Side-chain preferences of a minibinder against a Rieske domain-containing protein

The surface that the binder covers on its target, a Rieske domain-containing protein, is built from short strands, their adjoining loops and a small stretch of helix. The binder is a helical minibinder of 94 residues.

Target sequence: MNDQWIDVCAVGEIEAEDVLRFDHGAQTYAVFRSADNEFFATAGLCTHEKIHLADGLVMDHVIECPKHNGRFDYRTGKALGAPVCVNLKTYPVRVDAGRVLLAVTAEE

Starting binder sequence: GKEARLQRLFGEMERLADQHYRVMLAQGFSGALAAQLRASFRLVVRLLRQGKADAARYQLHQAIHIFSHKDKSPAYEEFAREFKKHFREVLRLQ

The two are predicted to dock like this:
């Protein structure tokens, strides 16, 4: 298991309580900054509909999908009730030298 | 108090929609599209003023979904971010 850390953006490119779309290769991600300046990442597409979560509303630790108001905890990926029932995949995030880095599994 | 802050937030959100309408015209978007954006985001504010928070959330999501595909400019991204910031603050006060 060898994670590759991919450079996403500068920390200031994501406002507190906001989300950024990040595309890398064939994958798309949603990268979040909490009110407490912690960073998190999930798969970019809602599991109920193939709608990008970066267009959604961040409120506290919840990302609300733009369609059908599906809600997830973006720290854990947990679906928080109907209509969504499948959790989002999450990815490790770290900040290094003012850069937000996203971990993906190498060659997978 | 809360009511005075709410009225300022409503006004700021309306101002943001009006301002981005003008930015779209300056960027060469059609008047019809710019007007649709302004109306869609001002409807969000109207629903908030009426205390219809769930309807306002739905309208906001629909407006962002539509216009994030039609206006790819950095100005739109800034507008949407600031509008959502004020929207979030309104929800916390109500």
């Amino acid at each position: 298991m060898n994670d590759q850390w991919i450079d996403v953006c500068a920390v200031g490119e994501i406002e507190a309580e906001d989300v950024l779309r990040f595309d890398h290769g064939a994958q798309t991600y949603a990268v979040f900054r909490s009110a407490d300046n912690e960073f998190f990442a999930t798969a970019g597409l809602c599991t109920h509909e193939k709608i990008h979560l970066a267009d959604g509303l961040v409120m506290d630790h919840v990302i609300e999908c733009p369609k059908h108001n599906g809600r997830f905890d973006y720290r854990t990926g947990k679906a928080l009730g109907a209509p969504v029932c499948v959790n989002l995949k999450t990815y490790p995030v770290r900040v290094d030298a003012g850069r937000v880095l996203l971990a993906v599994t190498a060659e997978e | 108090g809360k009511e005075a802050r709410l009225q300022r937030l409503f006004g700021e959100m309306e101002r943001l929609a009006d301002q981005h309408y003008r930015v779209m015209l300056a960027q060469g978007f059609s008047g019809a599209l710019a007007a649709q954006l302004r109306a869609s985001f001002r409807l969000v504010v109207r629903l908030l003023r009426q205390g219809k928070a769930d309807a306002a959330r739905y309208q906001l999501h629909q407006a962002i979904h539509i216009f994030s595909h039609k206006d790819k400019s950095p100005a739109y991204e800034e507008f949407a971010r600031e509008f959502k910031k004020h929207f979030r603050e309104v929800l916390r006060l109500q």

Every structure and effect described here rests on a computed assessment of the interface, not on measurement. Each step alters the parent sequence, meaning the best design up to that point, and is judged against it.

The first step, I64→L in helix 3 of the binder, is predicted to improve binding, and it is carried forward. The starting design cannot be placed reliably on the target, whereas the variant can. L64 only grazes target D55, so direct contact explains little; leucine, being unbranched at the β-carbon, may simply suit the helix better.

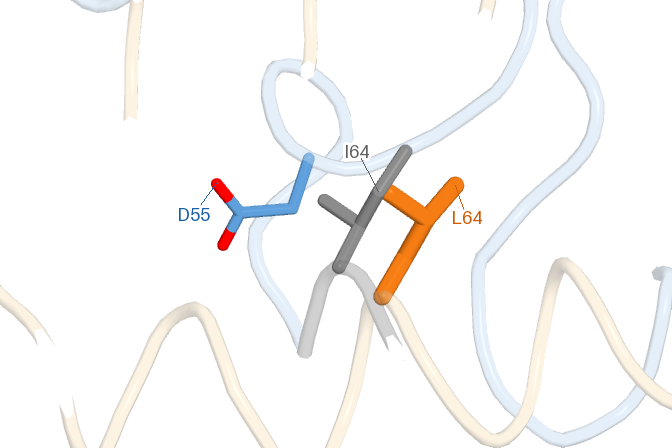
I64→L beside target D55, with the old side chain in gray, the new one in orange and the target in blue. Throughout, dashed lines are the polar contacts of just the one model drawn; the text goes by what most predictions agree on, which may be fewer bonds.

With H65→Y, also in helix 3, predicted binding is essentially unchanged, and the parent sequence stays. Tyrosine keeps the histidine's contacts with target I51 and K67 and also reaches P66, while binder R57 stops packing against target E64. These loops seem to accept either ring.

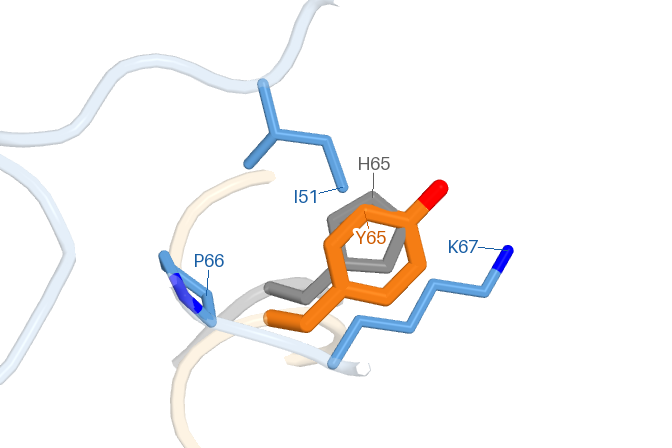
H65→Y with target I51, P66 and K67.

K84→N, in helix 4, is predicted to be severely damaging. The lysine hydrogen-bonds to the backbone of target G56 and lies against target L57; with asparagine, no dependable binding mode emerges. The shorter side chain probably cannot supply both the reach and the nonpolar stem that these contacts need.

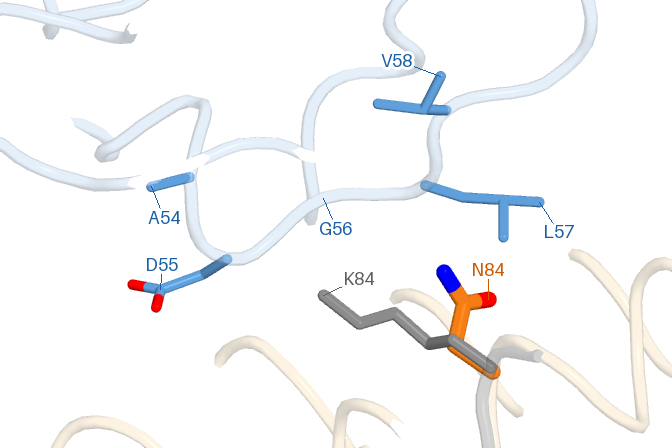
K84→N, overlaid on the earlier design's pose, with target D55, G56 and L57.

Y58→Q, in helix 3, is predicted to be tolerated, but it offers no gain and is not retained. The tyrosine only brushes target K67, and glutamine finds no lasting partner, so in this parent sequence there appears to be little to lose.

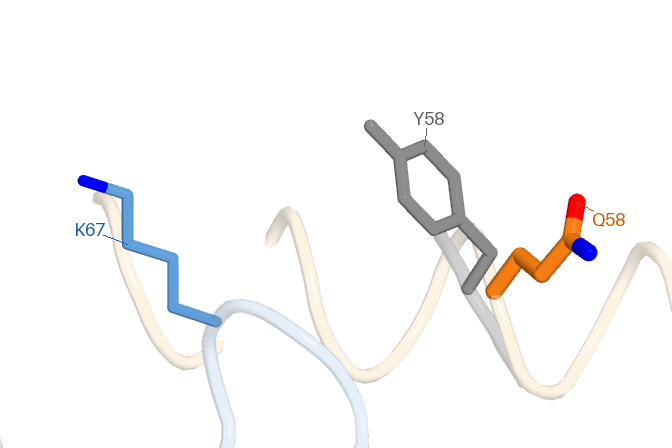
Y58→Q near target K67.

Predicted affinity is higher after H61→L in helix 3, which enters the parent sequence. Histidine rests on target L57, E64, P66 and N69, hydrogen-bonding to E64 and N69. Leucine gives up those bonds and the N69 contact but adds target G56, while binder H65 shifts from target I51 to P66. A nonpolar fit in this patch is apparently worth more than the polar bonds, which must compete with water.

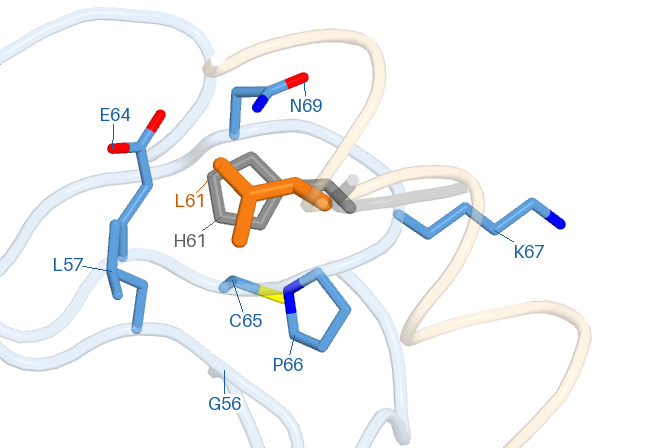
H61→L among target G56, L57, E64, P66 and N69.

The helix 3 pair R57→N + H65→Y is predicted to be harmless, without displacing the parent sequence. Asparagine replaces the arginine's salt bridge to target E64 with a hydrogen bond, and also removes a positive charge from the vicinity of target R71, effects that may offset each other. Tyrosine adds target I51 to the histidine's contacts with P66 and K67, again with no evident benefit.

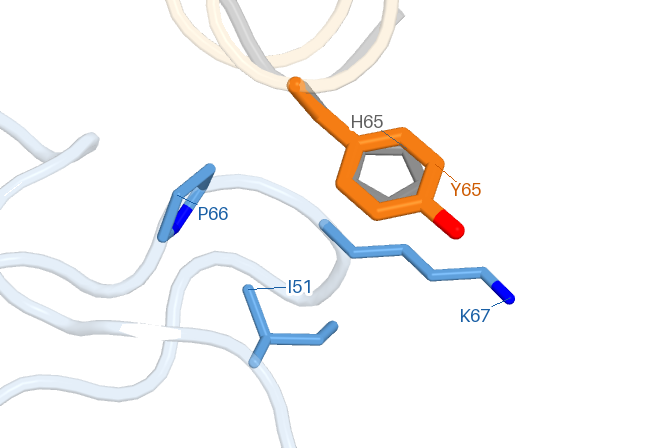
H65→Y alongside target I51, P66 and K67.

H65→G + H69→E, both in helix 3, is predicted to be strongly advantageous, and the two substitutions are carried forward. Glycine keeps only a faint touch on target I51, P66 and K67, but binder L61 now forms a main-chain hydrogen bond with the backbone of target K67, and binder Q62 packs against that same lysine. Removing the ring plausibly lets the helix settle closer to the loop. Binder position 69, previously without a stable contact, now holds a negative charge near target D55, which looks unfavorable, although the step does not separate the two contributions.

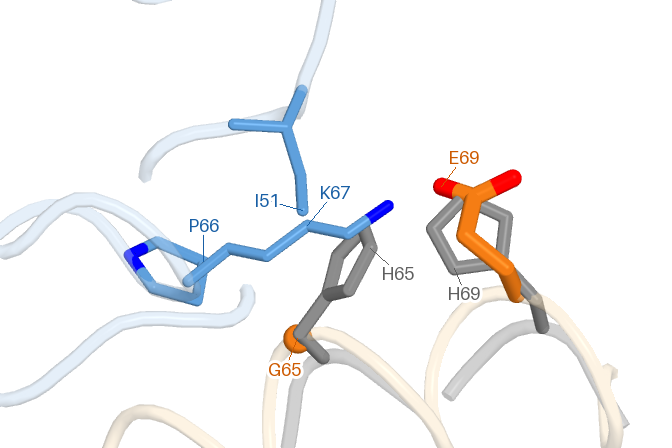
H65→G + H69→E with target I51, P66 and K67.

Y58→F leaves predicted binding about the same and is not adopted. In the current parent sequence the tyrosine leans on target N69, and phenylalanine does likewise, suggesting that the hydroxyl is dispensable.

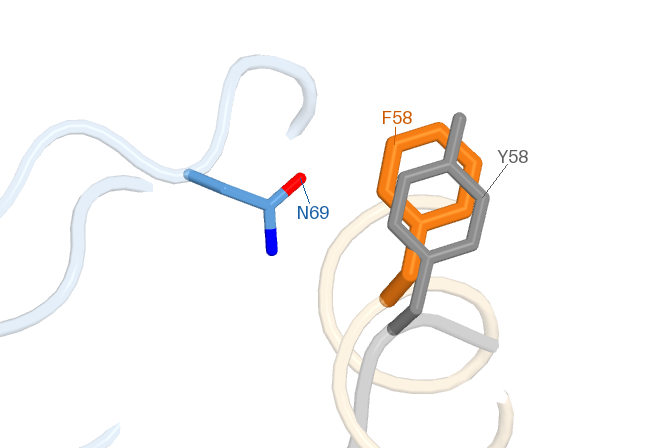
Y58→F beside target N69.

After K84→T, predicted affinity is far lower. The variant has no reliable placement on the target, where the lysine had engaged the G56 backbone and L57. Like asparagine, threonine is polar but short, which supports the inference that hydrogen-bonding capacity is insufficient here without length.

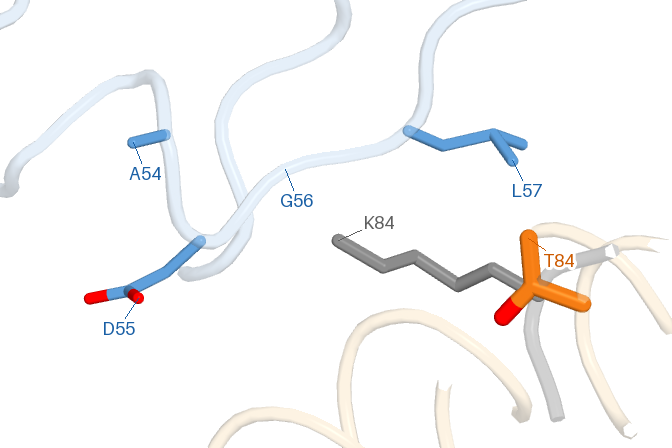
K84→T with target A54, D55, G56 and L57.

Y58→Q + K84→R is predicted to impair binding greatly. Arginine still lies against target L57 and gains a salt bridge to target D18, but lacks the bond to the G56 backbone; glutamine scarcely reaches target N69. Binder L61 and Q62 lose their hold on target K67, and at target D55 a salt bridge from binder K72 replaces packing by S68. The new ion pairs evidently do not compensate. Either substitution could be responsible, since glutamine was tolerated only before Y58 had come to rest on N69.

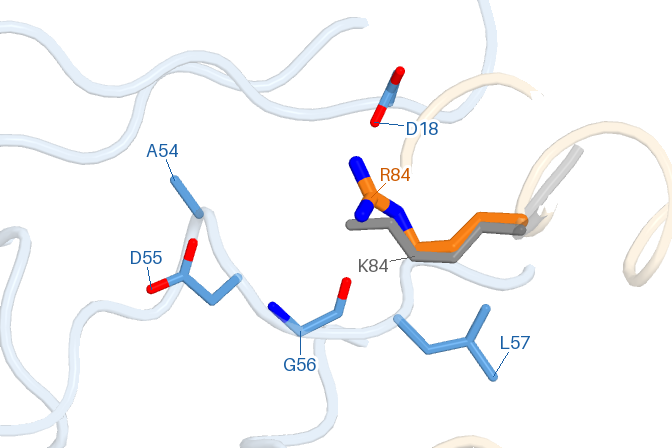
K84→R with target D18, G56 and L57.

F87→H, in helix 4, is predicted to be very harmful. Phenylalanine covers target L57, whereas the smaller, more polar histidine makes no persistent contact. Binder L61 moves from target G56 to L57, and the links from L61 and Q62 to target K67 disappear. Salt bridges appear from binder K72 to target D55 and from binder K84 to target D18, yet they seem a poor exchange for hydrophobic packing.

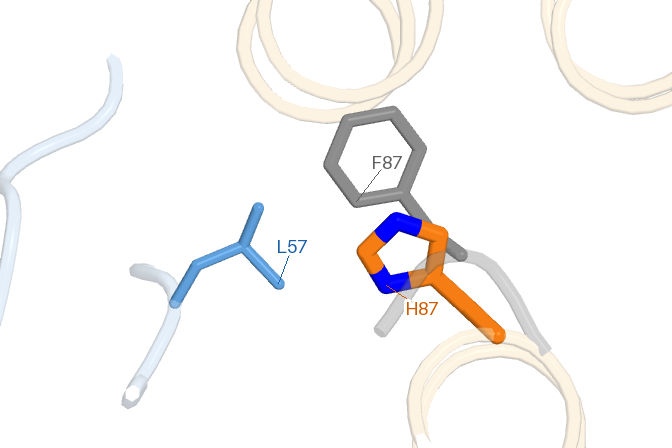
F87→H next to target L57.

Predicted binding is reduced by R88→H, one position along helix 4. Histidine preserves the arginine's hydrogen bonds to the backbone of target E17 and V58, and its packing on E17, but no longer reaches target M59. Binder R57 picks up M59, while L61 and Q62 lose contacts with the target's P66–K67 loop. Arginine's length therefore seems to matter beyond its hydrogen bonds.

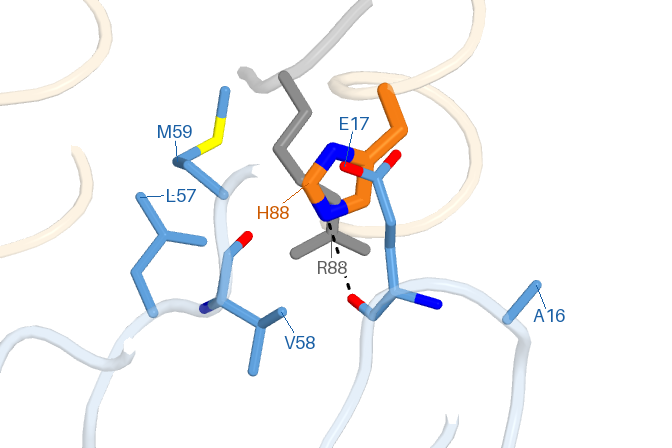
R88→H with target E17, V58 and M59.

L60→Y, in helix 3, is predicted to be highly damaging. The leucine sits against target L57, and with tyrosine the complex can no longer be modelled with confidence. A likely reason is that a long, rigid ring with a polar tip does not fit where binder K84 and F87 also converge.

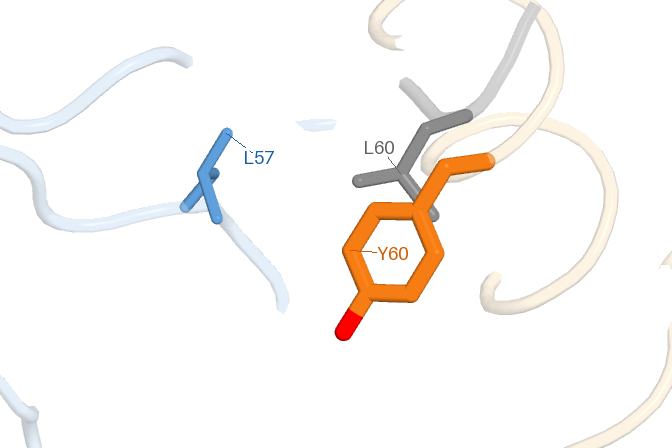
L60→Y beside target L57.

For the neighboring substitution L61→W, predicted affinity is much lower. Leucine nestles among target G56, E64, P66 and N69 while its backbone bonds to K67, and the tryptophan variant has no well-defined position on the target. Taken with the earlier histidine, this suggests a site that prefers a moderate aliphatic side chain to an aromatic one.

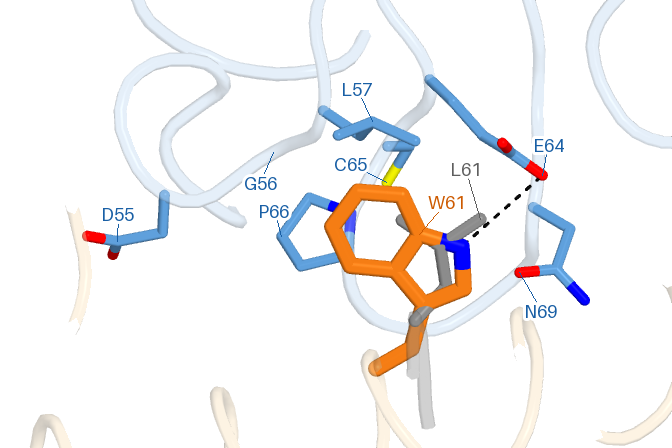
L61→W among target G56, E64, P66 and N69.

Y58→Q + G65→Y is predicted to impair binding severely. The new tyrosine packs against target I51, P66 and K67 where glycine hardly touched, but the backbone bond from binder L61 to target K67 and the Q62 contact are lost, and glutamine only skims target N69. Tyrosine was an even trade for histidine at position 65, but in place of glycine it may hold the helix away from the loop. The attribution is uncertain, because the same K67 contacts vanish with Y58→Q + K84→R.

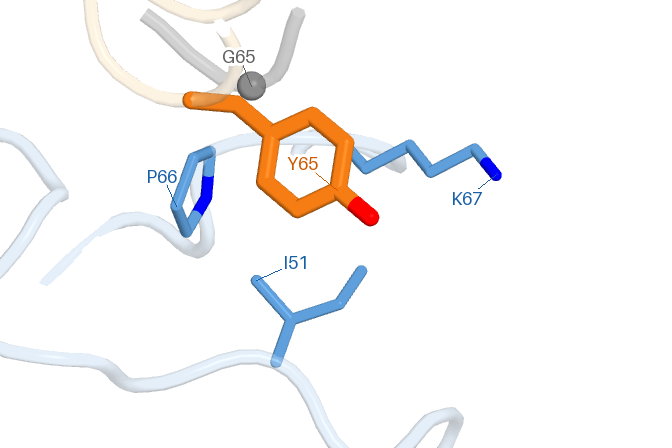
G65→Y with target I51, P66 and K67.

The charge reversal K85→E, in helix 4, is predicted to be harmful. Neither side chain engages the target consistently. Elsewhere, binder L61 leaves target G56, binder K72 pairs with target D55, and binder E82 is no longer close to the like charge of target E15. These mixed changes do not clearly explain the result.

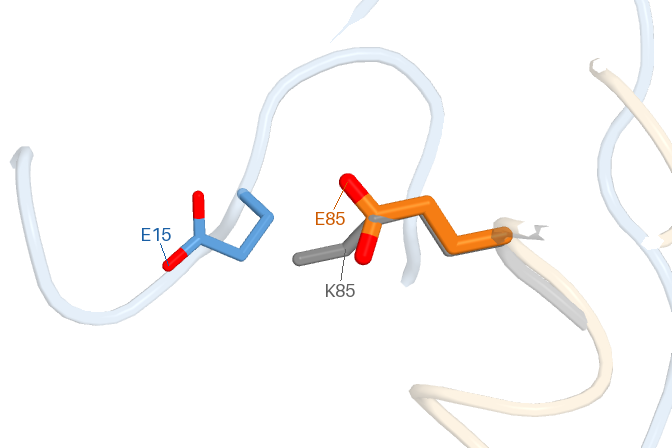
K85→E with target E15.

With R92→N, near the end of helix 4, predicted binding is sharply reduced. Arginine forms salt bridges with target E17 and D60 and lies across M59, and asparagine does none of this. Binder R88 also loses its bond to the backbone of target V58, and packing by L61 and S68 thins, although K72 gains a salt bridge to target D55. This acidic edge appears to call for a long, positive side chain.

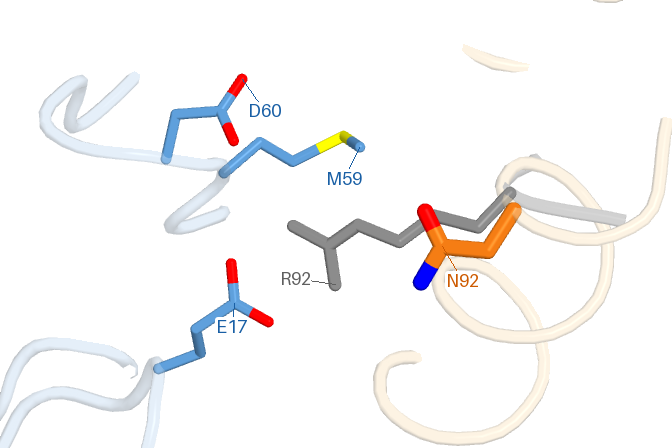
R92→N with target E17, M59 and D60.

The best design of the series is the parent sequence carrying H61→L + I64→L + H65→G + H69→E. Its predicted binding is far better than that of the starting design, and its interface is modelled with confidence.

Final binder sequence: GKEARLQRLFGEMERLADQHYRVMLAQGFSGALAAQLRASFRLVVRLLRQGKADAARYQLLQALGIFSEKDKSPAYEEFAREFKKHFREVLRLQ

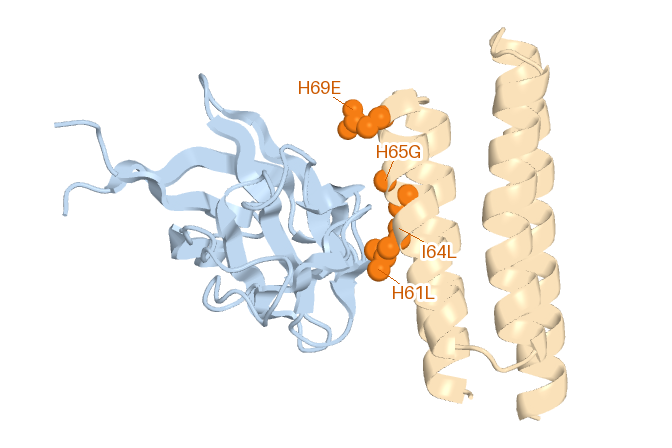
The whole final complex, with the target in pale blue, the binder in pale orange and the side chains that differ from the start as orange spheres.

The predictions favor a binder that meets this target with closely fitted nonpolar side chains from helices 3 and 4. Binder L60 and F87 cover target L57, and L61 occupies the patch between target G56 and P66; leucine is also preferred to isoleucine at binder position 64. Helix 3 does best when its backbone can bond to that of target K67, an arrangement seen with G65 and E69 together and an aromatic ring at position 58. Helix 4 needs long basic residues: K84 for the target's G56 backbone, R88 for the E17 and V58 backbone and for M59, and R92 for the acidic pair E17 and D60.

The predictions disfavor bulky aromatics at binder positions 60 and 61, a polar ring at 87, shorter side chains at 84, 88 and 92, and glutamate at 85. Tyrosine in place of G65, arginine at 84 and glutamine at 58 call for caution, though their predicted harm appears only in pairs. Additional salt bridges at the rim are not expected to make up for lost packing or lost backbone hydrogen bonds.